Mutating a nanobody against a bacterial anti-sigma factor antagonist

A phenylalanine in a loop stood out at this site on the target, a bacterial anti-sigma factor antagonist. Beside it lay a helical patch of methionine and leucine, bordered by charged residues. Every structure and binding verdict here came from a computed prediction, not a measurement.

Target sequence: MQASILNEAGKAVIKLVGRFDFNTHREFRGSYEPLVSDTSVRSVVVDFSGVDYLDSSALGMLLMLRDKLGGANKEVALTGVRGNVKQVLDIANFGKLFQIS

Starting nanobody: EVQLVESGGGLVQPGGSLTLSCAASGFTFSKYAMAWYRQAPGKKRELVAGILSDGRSGYMDSVKGRFTISRDNAKNSVYLQMNSLRAEDTAVYYCATNLRYDYFGWYAIFEPDLWGQGTLVTVSS

A model of the two together, with the target as the first chain:
């Protein structure tokens, strides 16, 4: 998995490409951890449009992201959610936890 | 007091097998996820495998297909069955957890803060 960040006007977009699974925890954490303390960032969007696989450990990683960014009073949303990724997130009832589009 | 005690390490030839054990005490073991980490000389401690309280497990690609994590809640123990061992598997292996309340239990695997003393595995011909 590759993670890239674009920050525009206090909105940071984390674009994910590839498989989001157990092996990606270090790269995923590295993508959002700097944003937790970045005072210029007020909202974070995780873009799944390039993700072709997501497992249950990825759900745990998303919850950790939500916890840490929410603790820093930053809004979190998920975008580009479709296909198999959407099915996994729907089964886990993540619409209650995130704004998803 | 909370304790995690690893055992089963030793010297083994490439292609060999070992089973590591971790005995847990001082908390309600059956409610918490557990992880195995390892640290080779001069390297960072790295995740190897994790297991949730309900038995769902995950593996790093470097060990997938060769290692199996399991748990026995009646014995308050987590195990790592290591097969087809390679020289690069040489490391001190640590059992780990985090007792923080967490909806899915993955915090214990990805951000552990409780560690055992470690058990040394040496793979050498």
């Amino acid at each position: 998995m590759q993670a890239s960040i674009l920050n525009e006007a206090g909105k940071a977009v984390i674009k994910l490409v590839g498989r989001f699974d157990f092996n990606t925890h270090r790269e995923f954490r590295g993508s959002y951890e700097p944003l937790v303390s970045d005072t210029s960032v007020r909202s974070v969007v995780v873009d799944f449009s390039g993700v072709d696989y997501l497992d249950s450990s990825a759900l745990g990683m998303l919850l950790m992201l939500r916890d840490k960014l929410g603790g820093a009073n930053k809004e979190v949303a998920l975008t580009g959610v479709r296909g198999n990724v959407k099915q996994v997130l729907d089964i886990a009832n993540f619409g209650k936890l995130f704004q998803i589009s | 007091e909370v304790q995690l005690v690893e055992s089963g390490g030793g010297l083994v030839q490439p292609g060999g097998s070992l089973t590591l054990s971790c005995a847990a005490s001082g908390f309600t073991f059956s409610k918490y996820a557990m992880a195995w980490y390892r640290q080779a000389p001069g390297k960072k401690r790295e995740l190897v495998a994790g297991i949730l309280s309900d038995g769902r497990s995950g593996y790093m690609d470097s060990v997938k297909g060769r290692f199996t994590i399991s748990r026995d809640n009646a014995k308050n123990s987590v195990y790592l069955q290591m097969n087809s061992l390679r020289a690069e598997d040489t490391a001190v292996y640590y059992c780990a957890t985090n007792l923080r309340y967490d909806y899915f239990g993955w915090y214990a695997i990805f951000e552990p803060d409780l560690w055992g003393q470690g058990t040394l595995v040496t793979v050498s011909s």

Numbering runs sequentially along each chain, without an antibody scheme. Initially, the nanobody's framework residues Leu47, Met60 and Asp61 covered target Phe22, Asn23 and His25, while CDR3 reached from target Phe22 across the helix bearing Met64. Each mutant was made from, and compared with, the best design so far, called the baseline.

The first mutant changed Gly58 to Glu in CDR2, where the glycine had only grazed target Phe22. It ranked higher and became the baseline. Glu58 packed against Phe22, and framework Arg45 gained a backbone hydrogen bond to target Arg26. These gains apparently outweighed placing a negative charge near target Asp55.

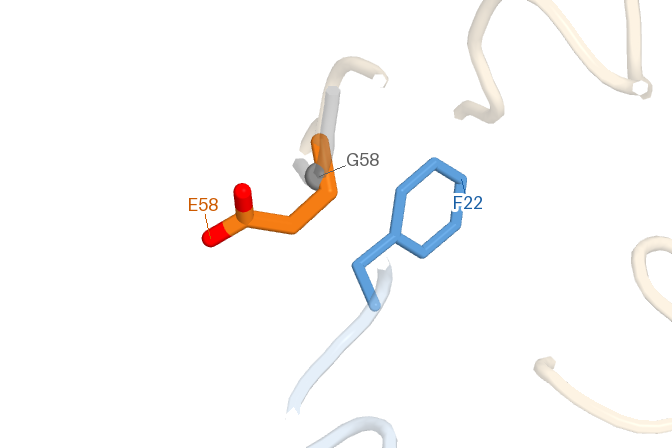
Gly58 to Glu, with the old residue in gray, the new side chain in orange and target Phe22 in blue. These views use one predicted model apiece and draw its polar contacts as dashes; the text follows the consensus of the predictions, so the two can differ.

Next came Tyr59 to Pro in CDR2 with Tyr103 to Phe in CDR3. Tyr59 had brushed target Phe22 and Asn23, and Tyr103 had rested on target Leu63. The pair ranked far lower, with no reliable pose. Proline may have distorted its strand, though neither mutation was tested alone.

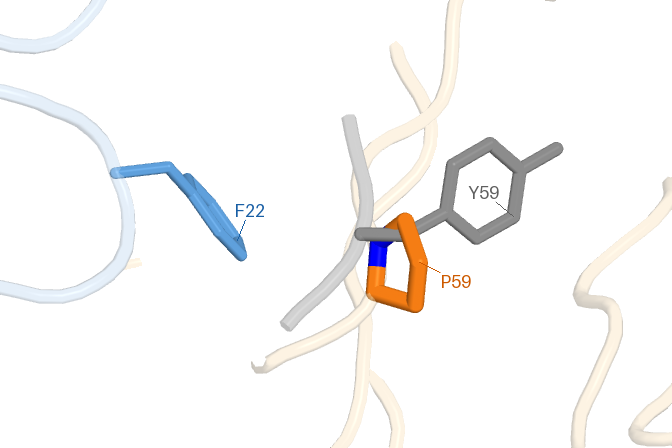
Tyr59 to Pro beside target Phe22.

Glu58 to Met was combined with Glu111 to Met in CDR3. Glu58 had lain against target Phe22, while Glu111 had touched target Arg29 and Met64 and formed a salt bridge with Lys68. This was predicted to weaken binding greatly. No dependable pose emerged, but methionine cannot make that salt bridge, which was one plausible cost.

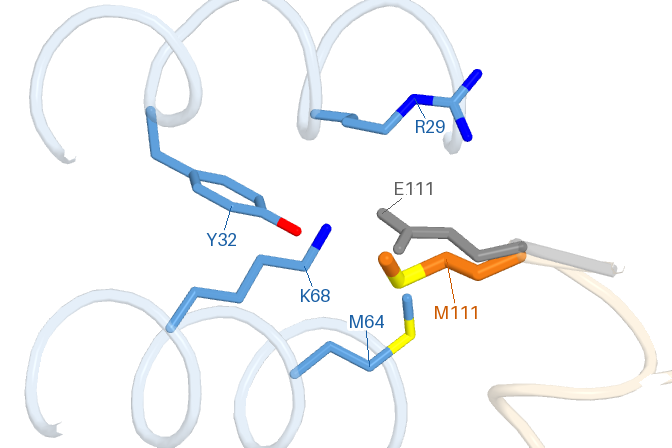
Glu111 to Met, laid onto the earlier pose, with target Arg29, Tyr32, Met64 and Lys68.

Asp102 to Gly altered a CDR3 residue with no consistent target contact. The mutant ranked lower. Glycine made no steady contact either, so the contacts did not explain the drop.

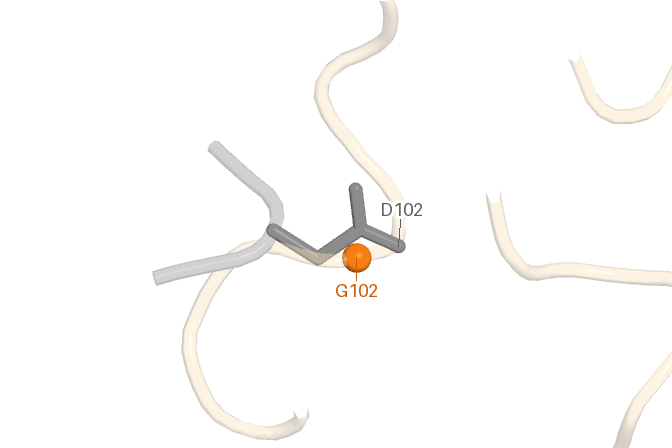
Asp102 to Gly, with no target residue close enough to draw.

In CDR2, Gly50 to Glu added a side chain where the nanobody had just skimmed target Phe22. Predicted binding weakened sharply, and the complex could not be placed with confidence. There was probably too little room beside that ring for a large, charged group.

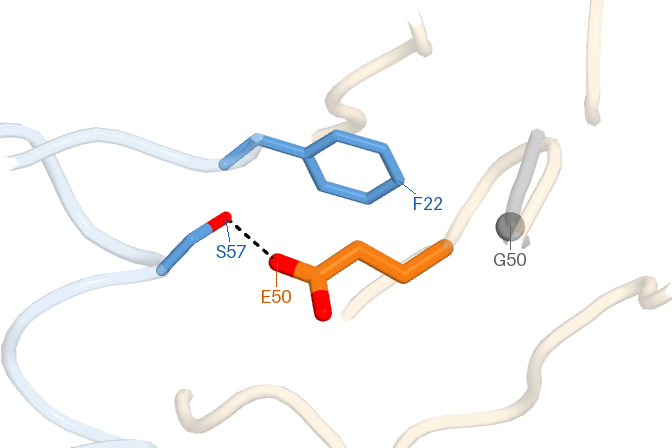
Gly50 to Glu near target Phe22 and Ser57.

Trp106 to Ser replaced a CDR3 ring that had covered target Phe22, Ser56, Ser57 and Gly60. It ranked far lower. Serine held no steady contact, and binder Tyr107 and Phe110 both left target Met64, although binder Tyr101 reached target Asp67 and Tyr107 met target Ser56. Small target residues leave space for a broad ring, and filling it likely helped position the rest of CDR3.

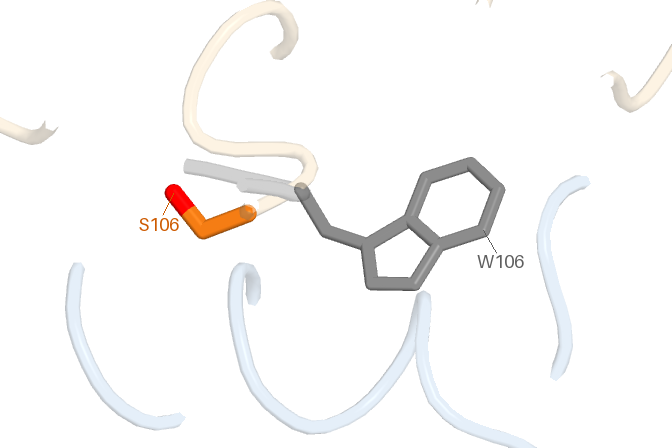
Trp106 to Ser, with the old binder laid onto the new pose and no target residue near enough to draw.

Another mutant joined Glu58 to Met, at the contact with target Phe22, and Asp102 to Gly, which lay clear of the target. It ranked far below the baseline and gave no trustworthy pose. Since the glycine alone had cost less, Met58 probably added to the damage.

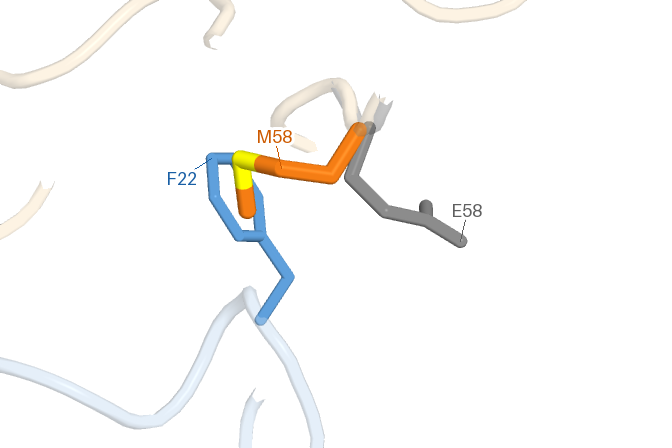
Glu58 to Met, laid onto the earlier pose beside target Phe22.

In CDR1, the nanobody's Tyr32, which had no lasting target contact, was changed to Asn. The ranking stayed about level, and the baseline was kept. Asparagine also made no steady contact, suggesting that this position lay outside the interface.

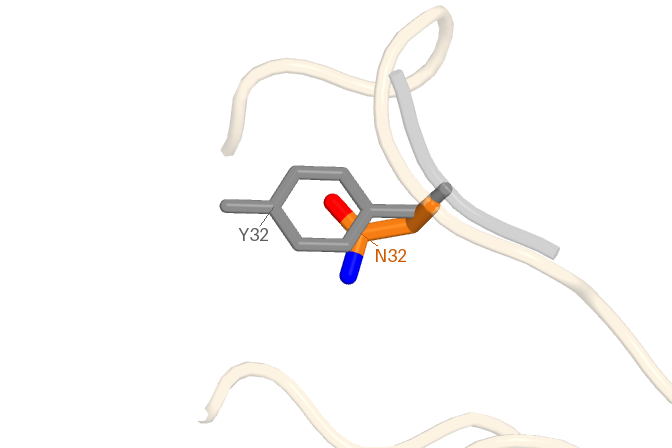
Binder Tyr32 to Asn, with no target residue in drawing range.

Tyr59 to Val came with Phe110 to Met. Tyr59 had lightly touched target Phe22 and Asn23. Phe110, in CDR3, had nestled among target Phe22, His25, Ser57, Met61 and Met64, with a backbone hydrogen bond to Arg29. The mutant ranked far lower. Val59 kept the light contacts, but Met110 lost Ser57 and the Arg29 bond. Binder Arg45 also lost its bond to target Arg26, and Trp106 left target Gly60 while gaining a hydrogen bond to Ser56. A flexible chain may have filled the hollow less well than a ring, though the valine could have contributed.

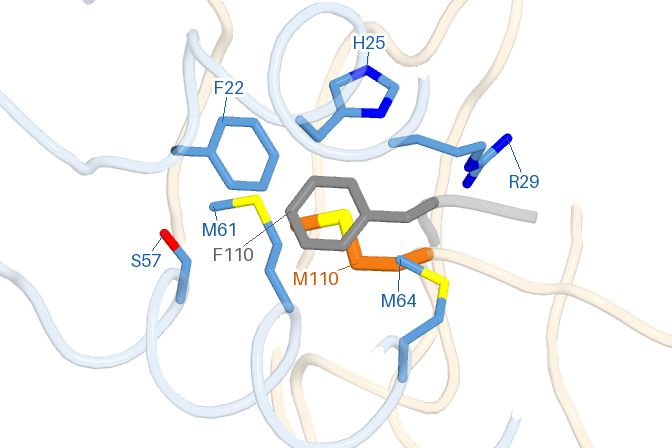
Phe110 to Met among target Phe22, His25, Arg29, Ser57, Met61 and Met64.

Gly50 to Pro and Tyr59 to Phe changed two CDR2 residues at the fringe of target Phe22. Together they were predicted to weaken binding severely, and no convincing pose was found. Proline's restricted backbone seemed a likelier cause than the missing hydroxyl.

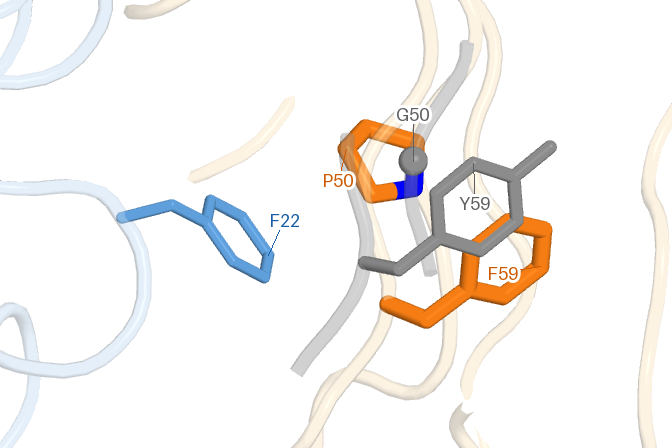
Gly50 to Pro and Tyr59 to Phe beside target Phe22.

Gly50 to Ile was then paired with Glu58 to Tyr. The glycine had grazed target Phe22, and the glutamate had packed against it. This mutant ranked far lower, with its pose unresolved. Crowding around Phe22 would fit all the replacements of Gly50, although only glutamate was tested alone.

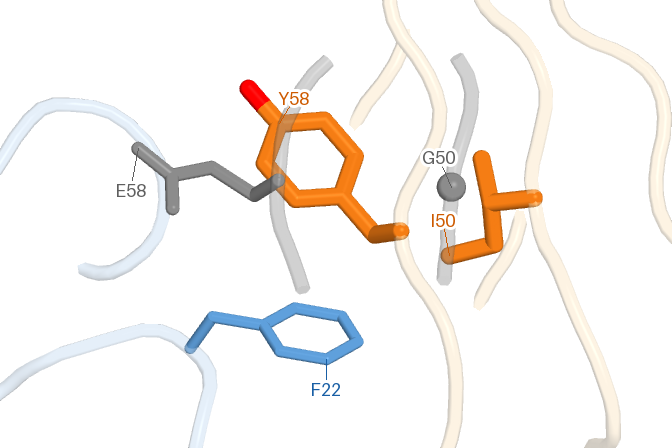
Gly50 to Ile and Glu58 to Tyr around target Phe22.

Within CDR3, Tyr107 to Phe accompanied Phe110 to Met. Tyr107 had leaned on target Met64 and Lys68, and Phe110 had occupied the hollow between target Phe22 and the methionines. Predicted binding fell steeply. Without a reliable pose, the blame could not be divided between losing the hydroxyl at 107 and the ring at 110.

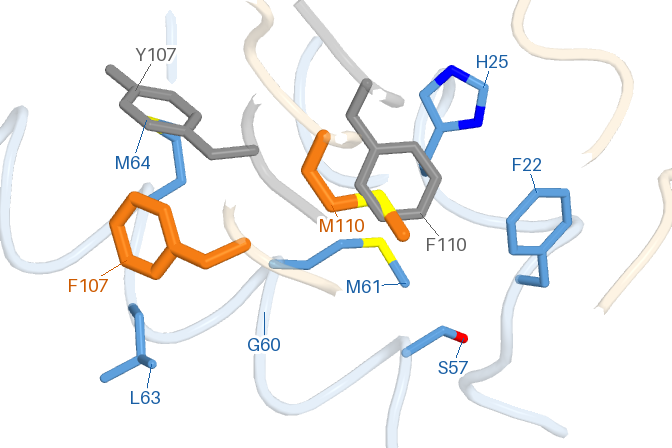
Tyr107 to Phe and Phe110 to Met, with target residues including Phe22, His25, Met61 and Met64.

The next mutant carried Arg56 to Ser in CDR2 and Tyr101 to Arg in CDR3. The nanobody's Arg56 had just reached the target's Ser56, while Tyr101 had no steady partner. It ranked higher, and both mutations entered the baseline. The new serine made no steady contact, and Arg101 only brushed target Lys68, so the contacts offered no clear explanation.

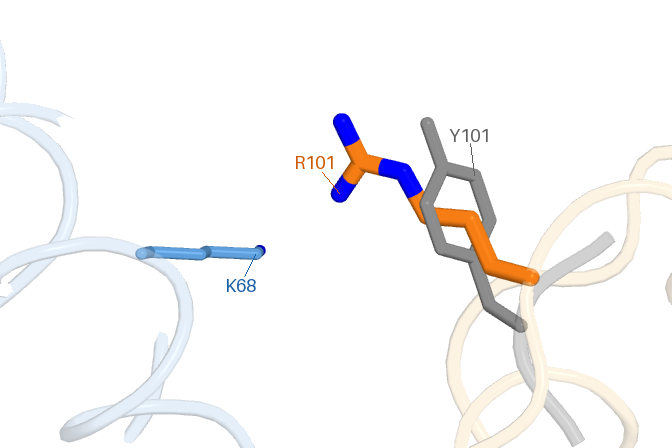
Tyr101 to Arg near target Lys68.

Asp102 to Gly was tried again on this baseline, where the aspartate still lacked a target partner. This time it ranked about the same and was not kept. Gly102 stayed off the target, but binder Phe104 gained target Gly60 and Met64, Tyr107 gained packing against target Asp67, and Tyr103 lost target Leu63. The glycine's effect apparently depended on its surroundings, perhaps on the new Arg101 next door.

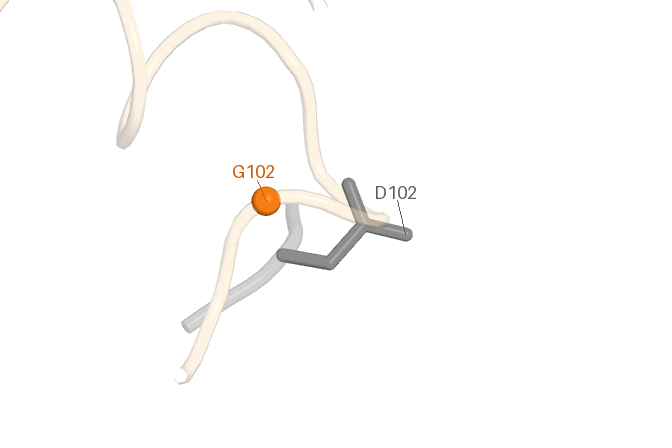
Asp102 to Gly, again with no target residue close enough to show.

Ile109 to Leu and Phe110 to Gln changed CDR3 neighbours that had both touched target Phe22, with Phe110 also filling the adjoining hollow. The result ranked far lower and had no credible pose. A polar amide was probably a poor match for target Met61 and Met64, though the leucine's share was unknown.

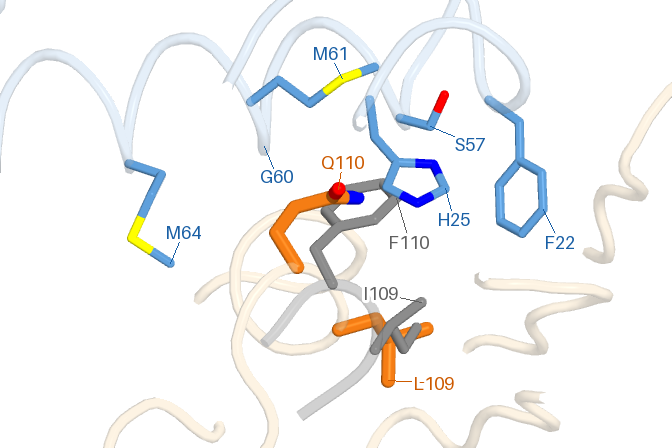
Ile109 to Leu and Phe110 to Gln, with target residues including Phe22, His25, Met61 and Met64.

Tyr103 to His arrived with Phe104 to Gly. Both CDR3 rings had rested on target Leu63, and Tyr103 also on Asp67. The pair was predicted to strengthen binding and became the baseline. His103 kept both contacts, whereas Gly104 had no steady one. The Phe104 ring was thus dispensable here. Glycine may have eased the loop's turn, but neither mutation could be credited separately.

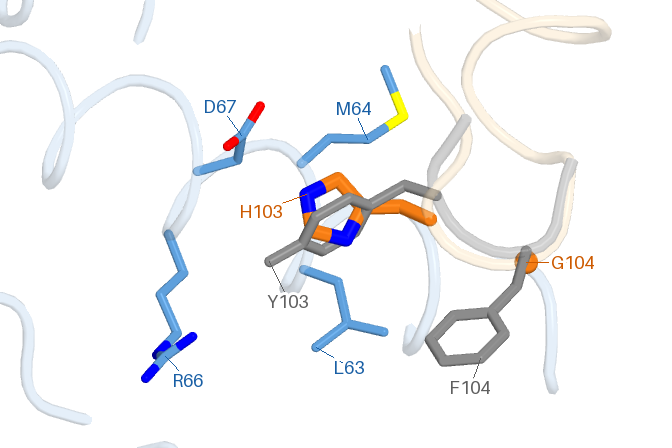
Tyr103 to His and Phe104 to Gly near target Leu63, Met64, Arg66 and Asp67.

Phe110 to Ile was combined with Glu111 to Tyr. Phe110 had sat in its hollow, and Glu111 by now formed salt bridges with target Arg29 and Lys68. The mutant ranked far lower. Ile110 retained target His25, Met61 and Met64 but lost Phe22, Ser57 and the backbone bond to Arg29. Tyr111 hydrogen bonded to target Tyr32 but made no salt bridges. Binder His103 also lost target Asp67, and Tyr107 lost target Lys68. Poorer filling and lost charge pairing could both have mattered.

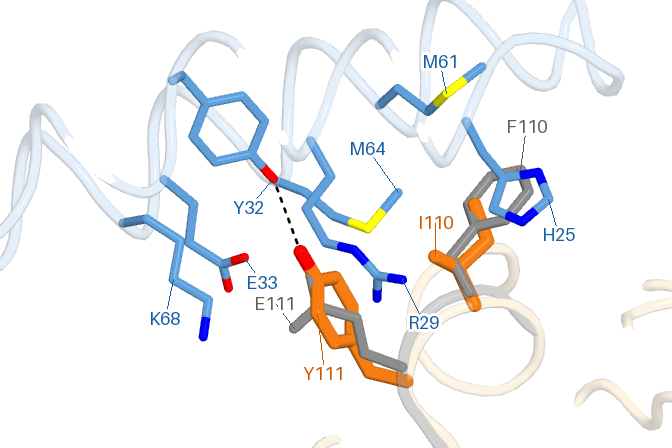
Phe110 to Ile and Glu111 to Tyr, with target residues including His25, Arg29, Tyr32, Met64 and Lys68.

Trp106 to Phe changed the ring spanning target Phe22, Ser56, Ser57 and Gly60. It was predicted to weaken binding. Phe106 touched target Gly60 and Met64 but no longer reached Phe22 or the serines. The penalty was milder than serine's had been, suggesting that a smaller aromatic did part of tryptophan's job.

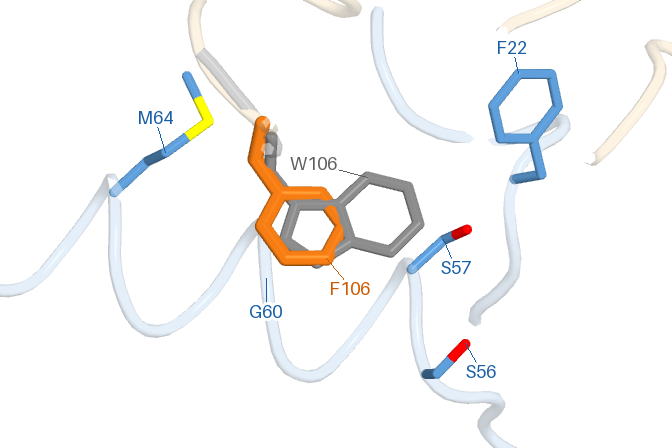
Trp106 to Phe with target Phe22, Ser56, Ser57, Gly60 and Met64.

Tyr59 to Trp was paired with Tyr107 to Glu. Tyr59 had skimmed target Phe22 and Asn23, while Tyr107 had lain against target Met64 and Lys68 and hydrogen bonded to Asp67. This mutant ranked far lower. Trp59 kept the same faint contacts, and Glu107 merely grazed Met64. Losing the ring and bringing a carboxylate toward Asp67 probably hurt, though the tryptophan could not be cleared.

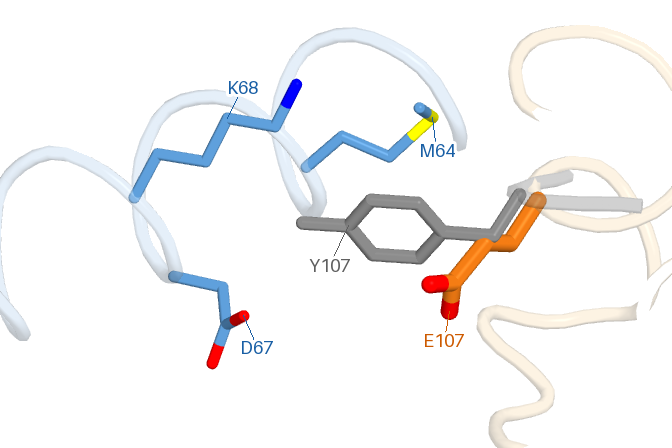
Tyr107 to Glu beside target Met64, Asp67 and Lys68.

The best design overall carried Arg56 to Ser, Gly58 to Glu, Tyr101 to Arg, Tyr103 to His and Phe104 to Gly. It ranked far higher than the start, with a confidently predicted interface.

Final nanobody: EVQLVESGGGLVQPGGSLTLSCAASGFTFSKYAMAWYRQAPGKKRELVAGILSDGSSEYMDSVKGRFTISRDNAKNSVYLQMNSLRAEDTAVYYCATNLRRDHGGWYAIFEPDLWGQGTLVTVSS

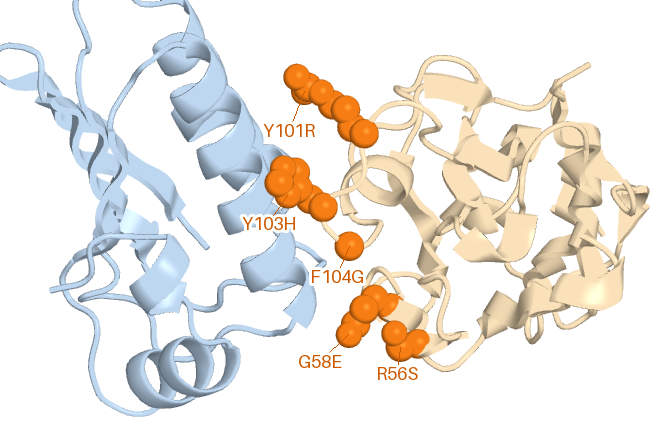
The whole final complex, with the target in pale blue, the binder in pale orange and side chains that differ from the start as orange spheres.

The predictions favored a binder that surrounded target Phe22 and laid aromatic rings along the neighbouring helix. That meant tryptophan at 106 over the target's serines and Gly60, phenylalanine at 110 between target Phe22 and the methionines, and tyrosine at 107 to reach target Met64 and Asp67. Glutamate at 111 complemented target Arg29 and Lys68. Of these positions, only 106 was tested alone.

Beside target Phe22, the models preferred glycine at binder position 50 and glutamate at 58, supported by the unmutated framework residues Leu47, Met60 and Asp61. Binder positions 32, 56, 101, 103 and 104 accepted the changes carried forward or, at 32, made no difference. The predictions argued against bulk at 50, smaller or nonaromatic residues at 106 and 110, and losing the charge at 111. Replacing Tyr59 also looked risky, although it only ever changed alongside another mutation.